# Nanobody swaps at the surface of plant TOM20

The target was the plant-specific mitochondrial import receptor subunit TOM20, from Pentapetalae.

Target sequence: MDLQQNDFDHLLLYEHARKTAEAGYAKNPLDADNLTRWGGALLELSQFQTLPEAKKMIEDAVSKLEEALVVNPKKHGTLWSLGKAHTSQAFLIPDCDEAKVYFDKGAEYFQQAVDEVRSLFG

Starting nanobody (VHH), numbered sequentially along the chain: QVQLVESGGGLVQAGGSLRLSCAASGSISSTNRMGWYRQAPGKQRELVAAIVLGYGTYYADSVKGRFTISRDNAKNTVYLQMNSLKPGDTAVYYCNLRSMDGPEFYDYWGQGTQVTVSS

Predicted complex (target, then binder):
């Protein structure tokens, strides 16, 4: 088995996803699904970066996901990804009170995502 | 329940060294981040160093090159090697364990250990 090979395969997968989303954005910058995929790819890629670069990449992911919410504010996949992004920020934020704010924000996004899924069936 | 037991603090002359230890015990699900904070009299608590799972290490600018954080996974213990200590490093040092177990966010603190650096 080769754990380093598995990490490399994941890196290539997410780099491909990022490049595909960038090309899609050039064609249609108002595609909320594409913006969500872009933000998700950035979140996954952040785990392969040094700490300063990871912080920046997560911020970029949040920016893409927020842009997706401007286009479609009730998209549960986007809301879920924002939950994950803010939770990741909470582990990287030095100040404990600020970290809690990010975690609480993440929890709010997760709840909104759950609420949107429930409203589709009720 | 998680308990953090700190050791290694004390009085030391400027230029000296200390090694802080923090052992985590109890029902530990994960250790997403372990680190050290410090608080000097009249000042706000600040993050000194941390190890974040998946992202590596952090150091405050005031301690870079002098302090080294390390972790012994087998013992669930984090260390802070403090070299070239200055009077400005005088503070109570607190161990912190930050974790997420599924949807739950956990933030645990030690009781603190005094580090005093005399000139």
């Amino acid at each position: 088995m080769d754990l380093q090979q598995n990490d490399f395969d994941h890196l290539l997968l997410y780099e491909h996803a990022r490049k595909t989303a960038e090309a899609g954005y050039a064609k249609n910058p108002l595609d909320a699904d594409n913006l969500t995929r872009w933000g998700g790819a950035l979140l996954e890629l952040s785990q392969f970066q040094t700490l300063p670069e990871a912080k920046k990449m997560i911020e970029d992911a949040v920016s893409k996901l927020e842009e997706a919410l401007v286009v479609n504010p009730k998209k549960h996949g986007t809301l879920w990804s924002l939950g994950k992004a803010h939770t990741s920020q909470a582990f990287l934020i030095p100040d404990c009170d600020e970290a809690k704010v990010y975690f609480d924000k993440g929890a709010e996004y997760f709840q909104q995502a759950v609420d949107e899924v429930r409203s589709l069936f009720g | 329940q998680v308990q953090l037991v700190e050791s290694g603090g004390g009085l030391v002359q400027a230029g000296g060294s200390l090694r802080l230890s923090c052992a985590a015990s109890g029902s530990i699900s994960s250790t997403n981040r372990m680190g050290w904070y410090r608080q000097a009299p009249g000042k706000q608590r600040e993050l000194v160093a941390a190890i974040v799972l998946g992202y590596g290490t952090y150091y405050a600018d005031s301690v870079k090159g002098r302090f080294t954080i390390s972790r012994d996974n087998a013992k669930n213990t984090v260390y802070l090697q403090m070299n070239s200590l200055k009077p400005g490093d005088t503070a109570v040092y607190y161990c912190n364990l930050r974790s997420m177990d599924g949807p739950e966010f956990y933030d645990y603190w030690g009781q603190g250990t005094q580090v005093t650096v005399s000139s």

All structures and changes in binding described here came from a prediction model, and none was measured in the lab.

## 1. Y55T/D107M

The double swap Y55T/D107M was disfavored by the calculation, and the starting design remained the reference, the best design so far. In the binder's CDR2 loop, Tyr55 had hydrogen-bonded to target Ser46 and lain against Ser46, Gln47, Leu51, Ala54, Ile58 and Leu92. Binder Asp107, in CDR3, had only grazed target Cys96. The variant could not be placed reliably. Losing the tyrosine seemed the likelier cause, although this step did not separate the swaps.

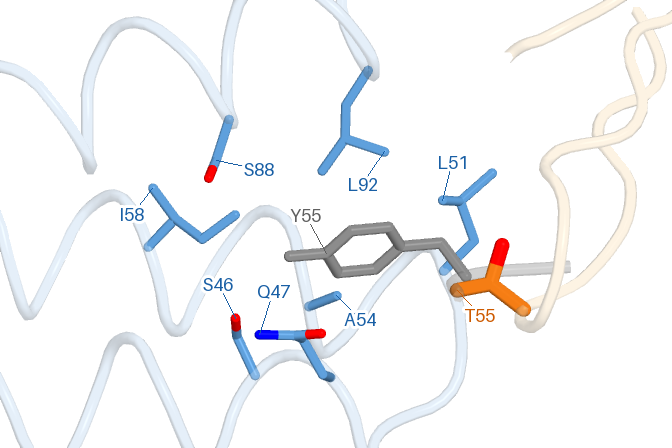
Y55T laid onto the earlier design's pose, with the old side chain gray, the new one orange, and target residues including Ser46, Gln47 and Leu92 blue. In every panel, a dashed line is a polar contact in that particular model; the text goes by what most predictions agree on, which may be fewer bonds.

## 2. G54Q

With G54Q, predicted binding was stronger, and the variant became the reference. Binder Gly54, in CDR2, had scarcely reached target Gln47, whereas the new glutamine rested against it. The gain plausibly came from this added contact, with one polar side chain lying comfortably beside another.

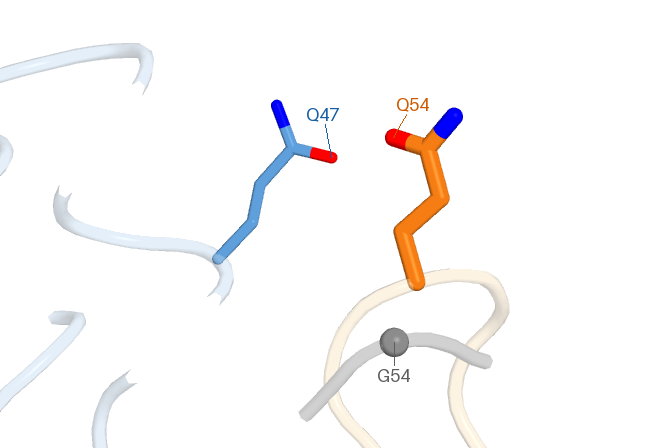
G54Q beside target Gln47.

## 3. N32M

N32M was predicted to weaken binding greatly and was dropped. Binder Asn32, in CDR1, had sat against target Phe91. Methionine often pairs well with aromatic rings, yet the model found no dependable arrangement for this complex. The site may have lacked room for a longer side chain, or the asparagine may have helped shape its loop.

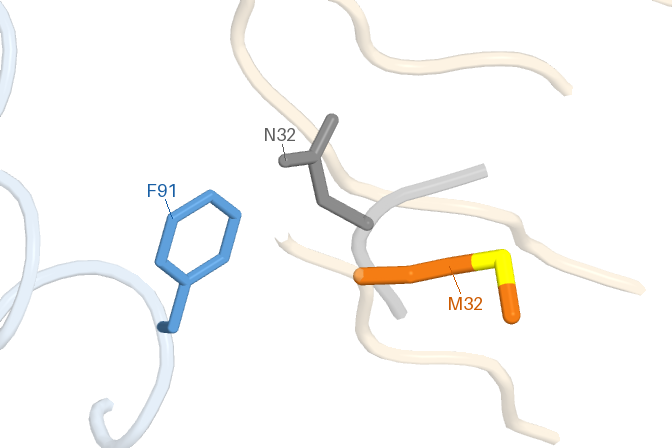
N32M next to target Phe91.

## 4. Q54G/Y55F

Q54G/Y55F was inferior to the reference by the score. The first swap removed the binder glutamine that had met target Gln47. The second kept an aromatic ring but removed the hydroxyl, and with it the side chain's ability to hydrogen-bond to target Ser46. The new contacts were uncertain. Because Q54G undid the gain of step 2, the loss could not be assigned to the hydroxyl.

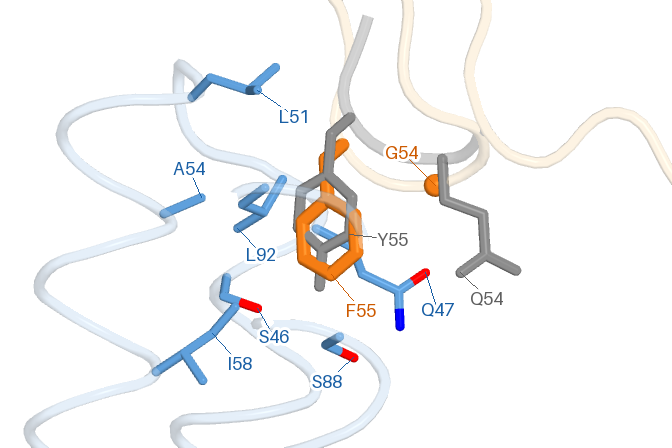
Q54G/Y55F with target residues including Ser46, Gln47, Leu51 and Leu92.

## 5. Y55S

Predicted binding was much weaker with Y55S, so the reference kept its tyrosine. Serine has a hydroxyl too, but is far too short to reproduce the reach of binder Tyr55 toward target Ser46 or its cover of Leu51, Ala54, Ile58 and Leu92. No trustworthy pose emerged. This single swap suggested that a hydroxyl without the ring was insufficient.

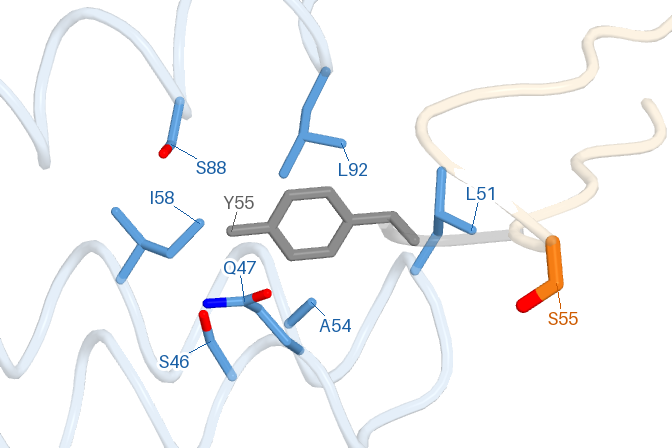
Y55S superimposed on the earlier design's pose, among target residues including Ser46, Ala54, Ile58 and Leu92.

## 6. M100L

The CDR3 swap M100L was computed to be unfavorable and was not kept. Binder Met100 had nestled against target Thr87, Phe91 and Phe103, while the position of the leucine could not be established. Leucine is also hydrophobic, but it is shorter and branched. The flexible, sulfur-containing methionine may have fitted the target's aromatic rings better.

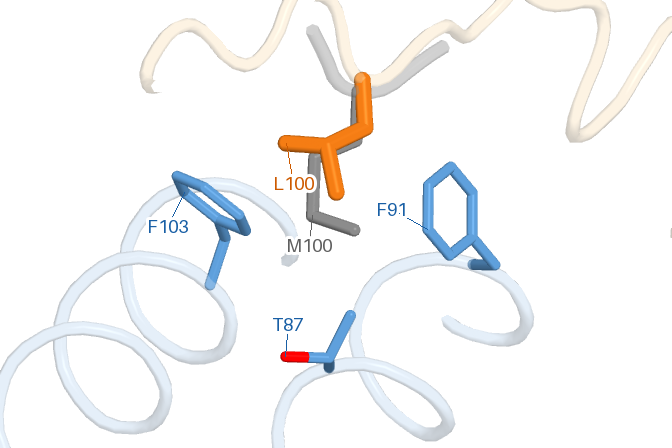
M100L near target Thr87, Phe91 and Phe103.

## 7. M100F/G102L

M100F/G102L was predicted to weaken binding, leaving the reference unchanged. A rigid ring replaced binder Met100 beside target Thr87, Phe91 and Phe103, and leucine replaced binder Gly102, which had only brushed Phe103. The model could not settle on a binding mode. Crowding or a change in CDR3 shape could have been responsible, but neither swap was tested alone.

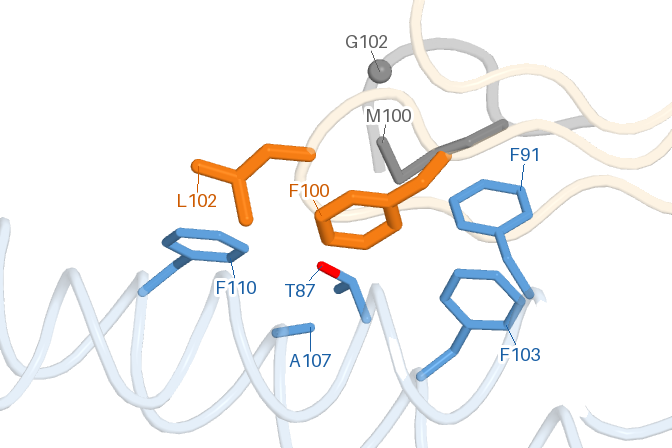
M100F/G102L with target Thr87, Phe91, Phe103, Ala107 and Phe110.

## 8. R98I

The calculation strongly disfavored R98I, and the arginine stayed. Binder Arg98, in CDR3, had hydrogen-bonded to the backbone of target Ala90, Ile93 and Pro94 while leaning on Phe91. Here a target helix gives way to a loop, an arrangement that typically leaves carbonyl oxygens available to a donor such as arginine. The isoleucine side chain cannot donate hydrogen bonds, which probably explained the loss, though the variant's pose was unresolved.

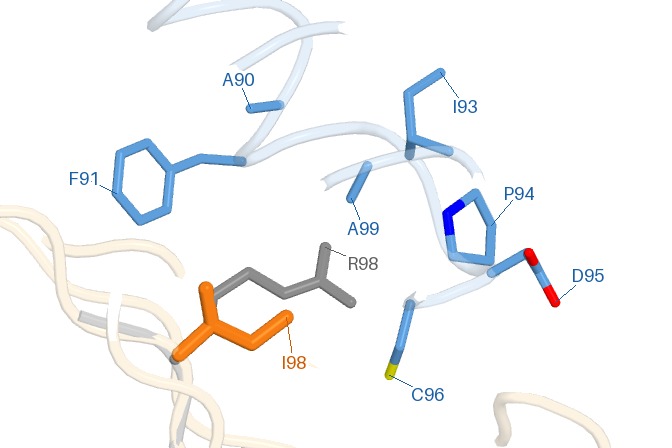
R98I laid onto the earlier design's pose, with target residues including Ala90, Phe91, Ile93 and Pro94.

## 9. Y55E

Y55E was far inferior by the score and was discarded. Binder Tyr55 had combined a hydrogen bond to target Ser46 with broad contact over a largely nonpolar patch. Glutamate can accept hydrogen bonds, but it has no ring, and its charge is costly to bury near target Ile58 and Leu92. That mismatch was a reasonable explanation, although no reliable contacts were available to confirm it.

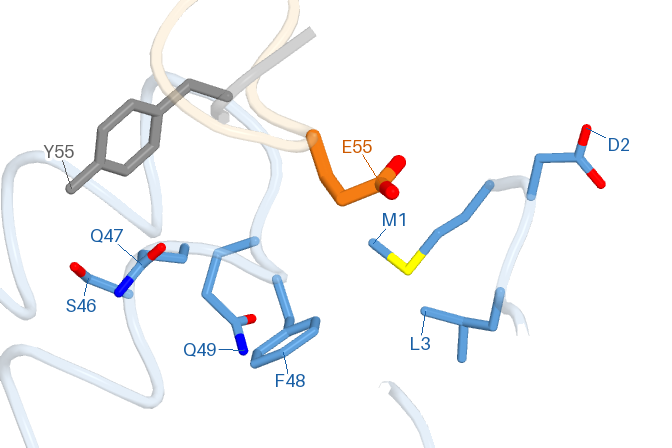
Y55E with target residues including Met1, Ser46, Gln47 and Phe48.

## 10. G56P

G56P was predicted to strengthen binding greatly, and it joined G54Q in the reference. Binder Gly56, in CDR2, had made only glancing contact with target Leu51. Proline instead lay against target Phe48 and Gln49, where a helix runs into a loop. Its ring adds nonpolar surface and restricts the backbone, so both new packing and a stiffer CDR2 may have helped. The gain came even though binder Tyr55 lost contact with target Leu51, and binder Met100 with target Thr87.

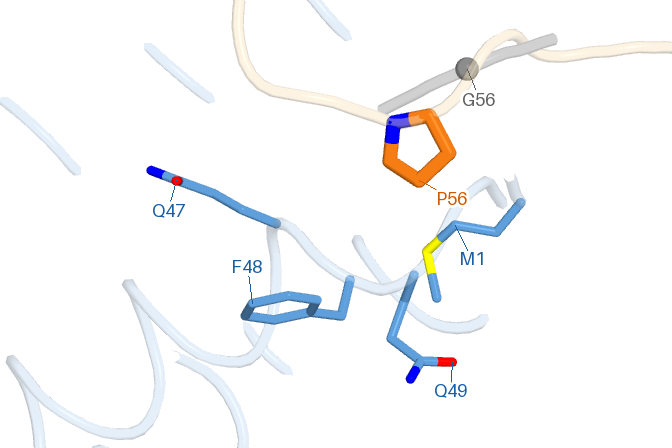
G56P beside target Met1, Gln47, Phe48 and Gln49.

## 11. P56L/F105Y

P56L/F105Y was computed to be highly unfavorable, and neither swap was retained. Leucine removed the backbone constraint of binder Pro56, which had met target Phe48 and Gln49. Tyrosine added a hydroxyl to binder Phe105, a CDR3 residue surrounded by target Ala90, Phe91, Ala99, Lys100 and Phe103. The complex was not predicted with confidence. A looser CDR2, a poorly accommodated hydroxyl, or both could have caused the drop.

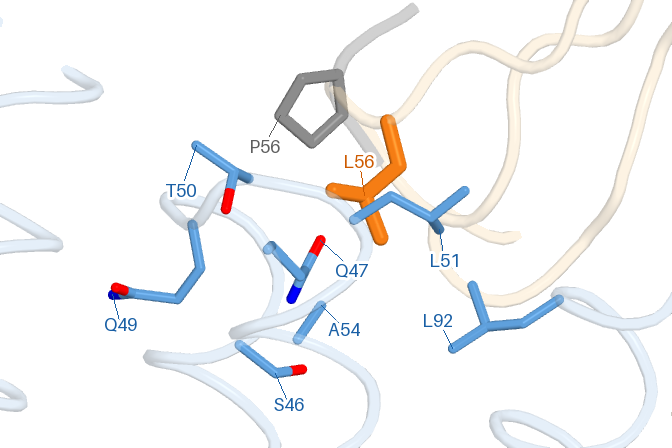
P56L with target residues including Gln47, Gln49, Thr50 and Leu51.

## 12. F105G

Predicted binding was weaker with F105G, so the reference stood. The ring of binder Phe105 had touched target Ala90, Phe91, Ala99, Lys100 and Phe103, whereas glycine made no consistent contact.

The interface also shifted elsewhere. Binder Pro56 traded target Phe48 and Gln49 for Leu51, and binder Tyr55 lost target Ser88. Binder Arg98 and Met100 gained target Phe103 and Thr87, respectively. These additions apparently did not make up for the ring, which may also have helped orient the whole nanobody.

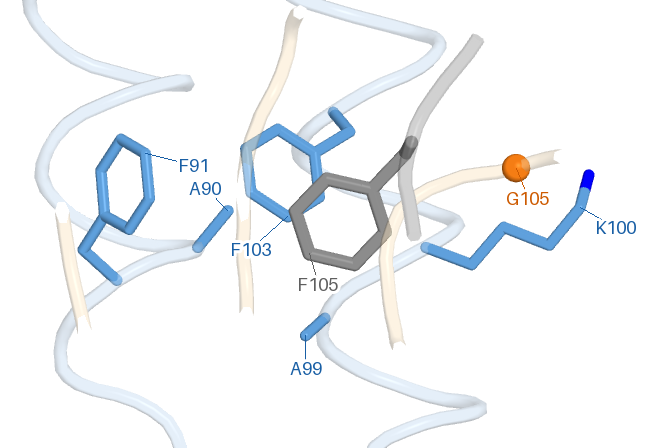
F105G among target Ala90, Phe91, Ala99, Lys100 and Phe103.

## 13. R33F

The CDR1 swap R33F was heavily disfavored by the calculation and was set aside. Binder Arg33 had rested on target Phe91 and hydrogen-bonded to the backbone of Ile93. Phenylalanine could in principle stack with Phe91, but its side chain offers the backbone no hydrogen bond. No convincing pose was found, and the loss suggested that this position needed polar bonding as well as packing.

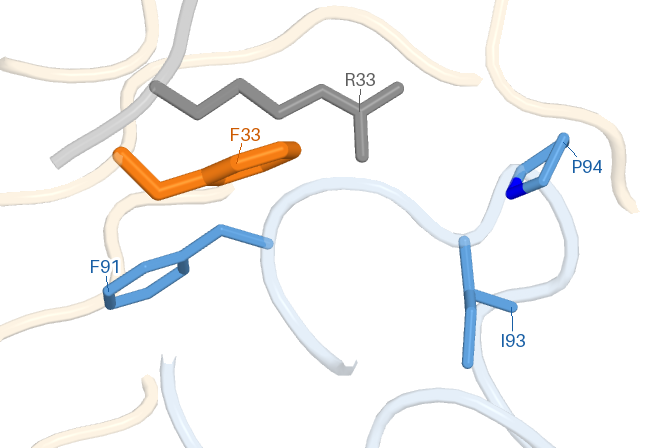
R33F near target Phe91, Ile93 and Pro94.

## 14. Y55L

Y55L made predicted binding much weaker and was not carried forward. In the current reference, binder Tyr55 hydrogen-bonded to target Ser46 and contacted Ser46, Gln47, Ala54, Ser88 and Leu92. The leucine variant had no well-defined placement. Hydrophobic character alone seemed inadequate for this mixed surface, since leucine lacks both the flat ring and the polar tip.

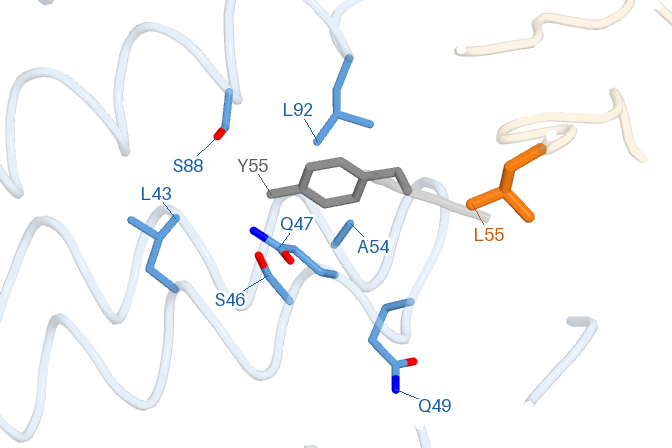
Y55L overlaid on the earlier design's pose, with target residues including Leu43, Ser46, Ser88 and Leu92.

## 15. N32A/P56G

By the score, N32A/P56G was far inferior, and the reference was retained. Alanine shortened binder Asn32, which had contacted target Phe91, and glycine removed the binder proline beside target Phe48 and Gln49. The resulting geometry was uncertain. Reversing the large gain of step 10 could have explained the loss by itself, so this step said little about alanine at position 32.

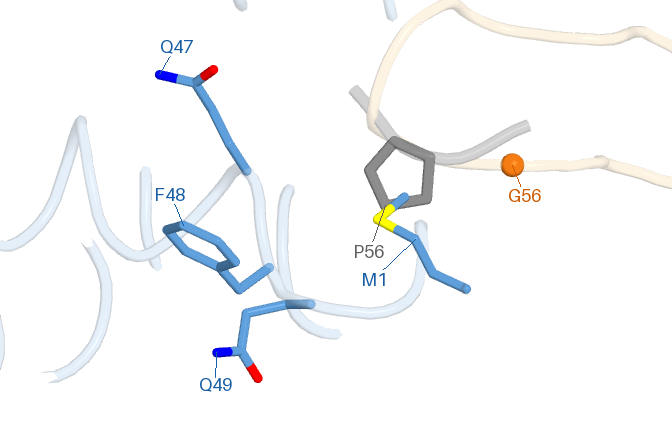
P56G with target Met1, Gln47, Phe48 and Gln49.

## 16. Y55S

Y55S, now made in the reference containing Pro56, was again computed to be highly unfavorable and was dropped. The swap removed the binder ring that had spanned target Ser46, Gln47, Ala54, Ser88 and Leu92, and the model gave no secure pose. The neighboring proline evidently had not made the tyrosine dispensable.

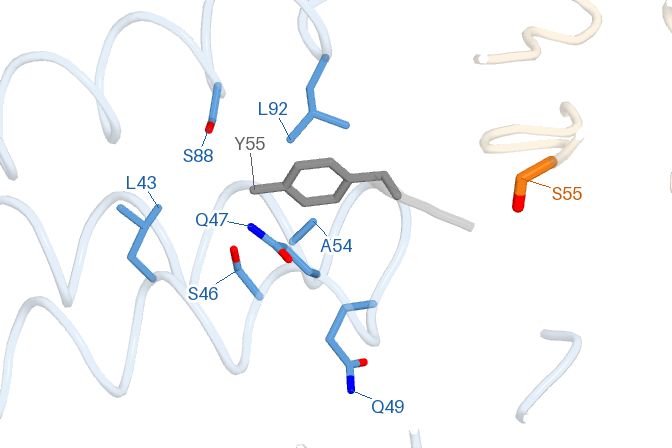
Y55S placed on the earlier design's pose, with target residues including Ser46, Gln47, Ser88 and Leu92.

## 17. Q54D/S99A

Q54D/S99A was favored by the calculation and became the reference. Binder Gln54 by now only skimmed target Gln47, as did the aspartate replacing it. In CDR3, binder Ser99 and the new alanine both made marginal contact with target Phe91. Elsewhere, binder Val52 lost its packing against target Leu92, and binder Phe105 against target Ala90. The contacts did not explain the improvement, and neither swap could be credited individually.

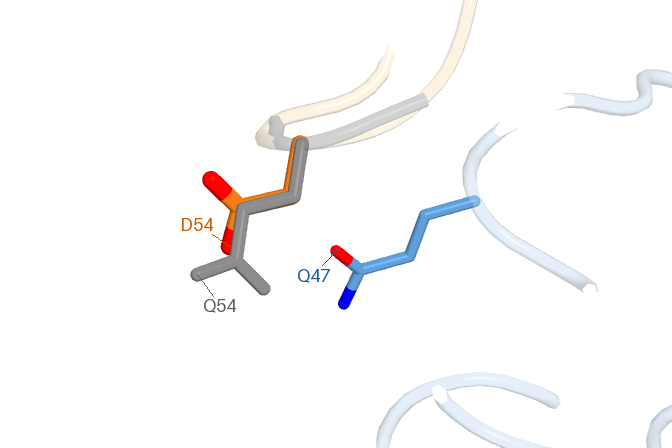
Q54D beside target Gln47.

## The best design and what TOM20 wanted

The best design overall carried G54D/G56P/S99A relative to the start, and its predicted binding was much stronger, with a confidently modelled interface.

Final sequence: QVQLVESGGGLVQAGGSLRLSCAASGSISSTNRMGWYRQAPGKQRELVAAIVLDYPTYYADSVKGRFTISRDNAKNTVYLQMNSLKPGDTAVYYCNLRAMDGPEFYDYWGQGTQVTVSS

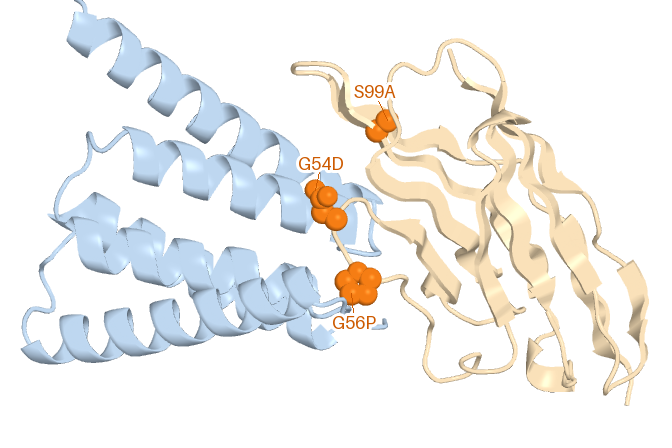
The whole final complex, with TOM20 pale blue, the nanobody pale orange, and the side chains changed by G54D/G56P/S99A as orange spheres.

In the binder's CDR2, the predictions favored tyrosine at position 55, with its ring against target Gln47, Ala54, Ile58, Ser88 and Leu92 and a hydrogen bond to Ser46. Small, acidic or aliphatic replacements made alone were all strongly disfavored. Proline at binder position 56, against target Phe48 and Gln49, gave the only large predicted gain. Binder Asp54 and Ala99 were favored as a pair, for reasons that remained unclear.

Target Phe91 was the hub of the modelled interface, contacted by binder Asn32, Arg33, Val52, Arg98, Met100 and Phe105. The predictions favored arginines at binder positions 33 and 98, probably as donors to the target backbone. In the final model, Arg33 bonded to target Phe91, and Arg98 to target Ala90, Ile93 and Pro94. Against target Phe91 and Phe103, the preferred binder residues were a flexible methionine at 100 and a phenylalanine at 105. Binder Tyr37 and Leu47 met target Pro94, and binder Tyr58 met target Leu51, but these positions were never varied.

The predictions argued against adding hydrophobic side chains simply because an aromatic target residue was close: methionine at binder position 32, phenylalanine at 33 and isoleucine at 98 were all strongly disfavored. They favored keeping those polar residues, preserving the rings of binder Tyr55 and Phe105, and placing a proline at position 56.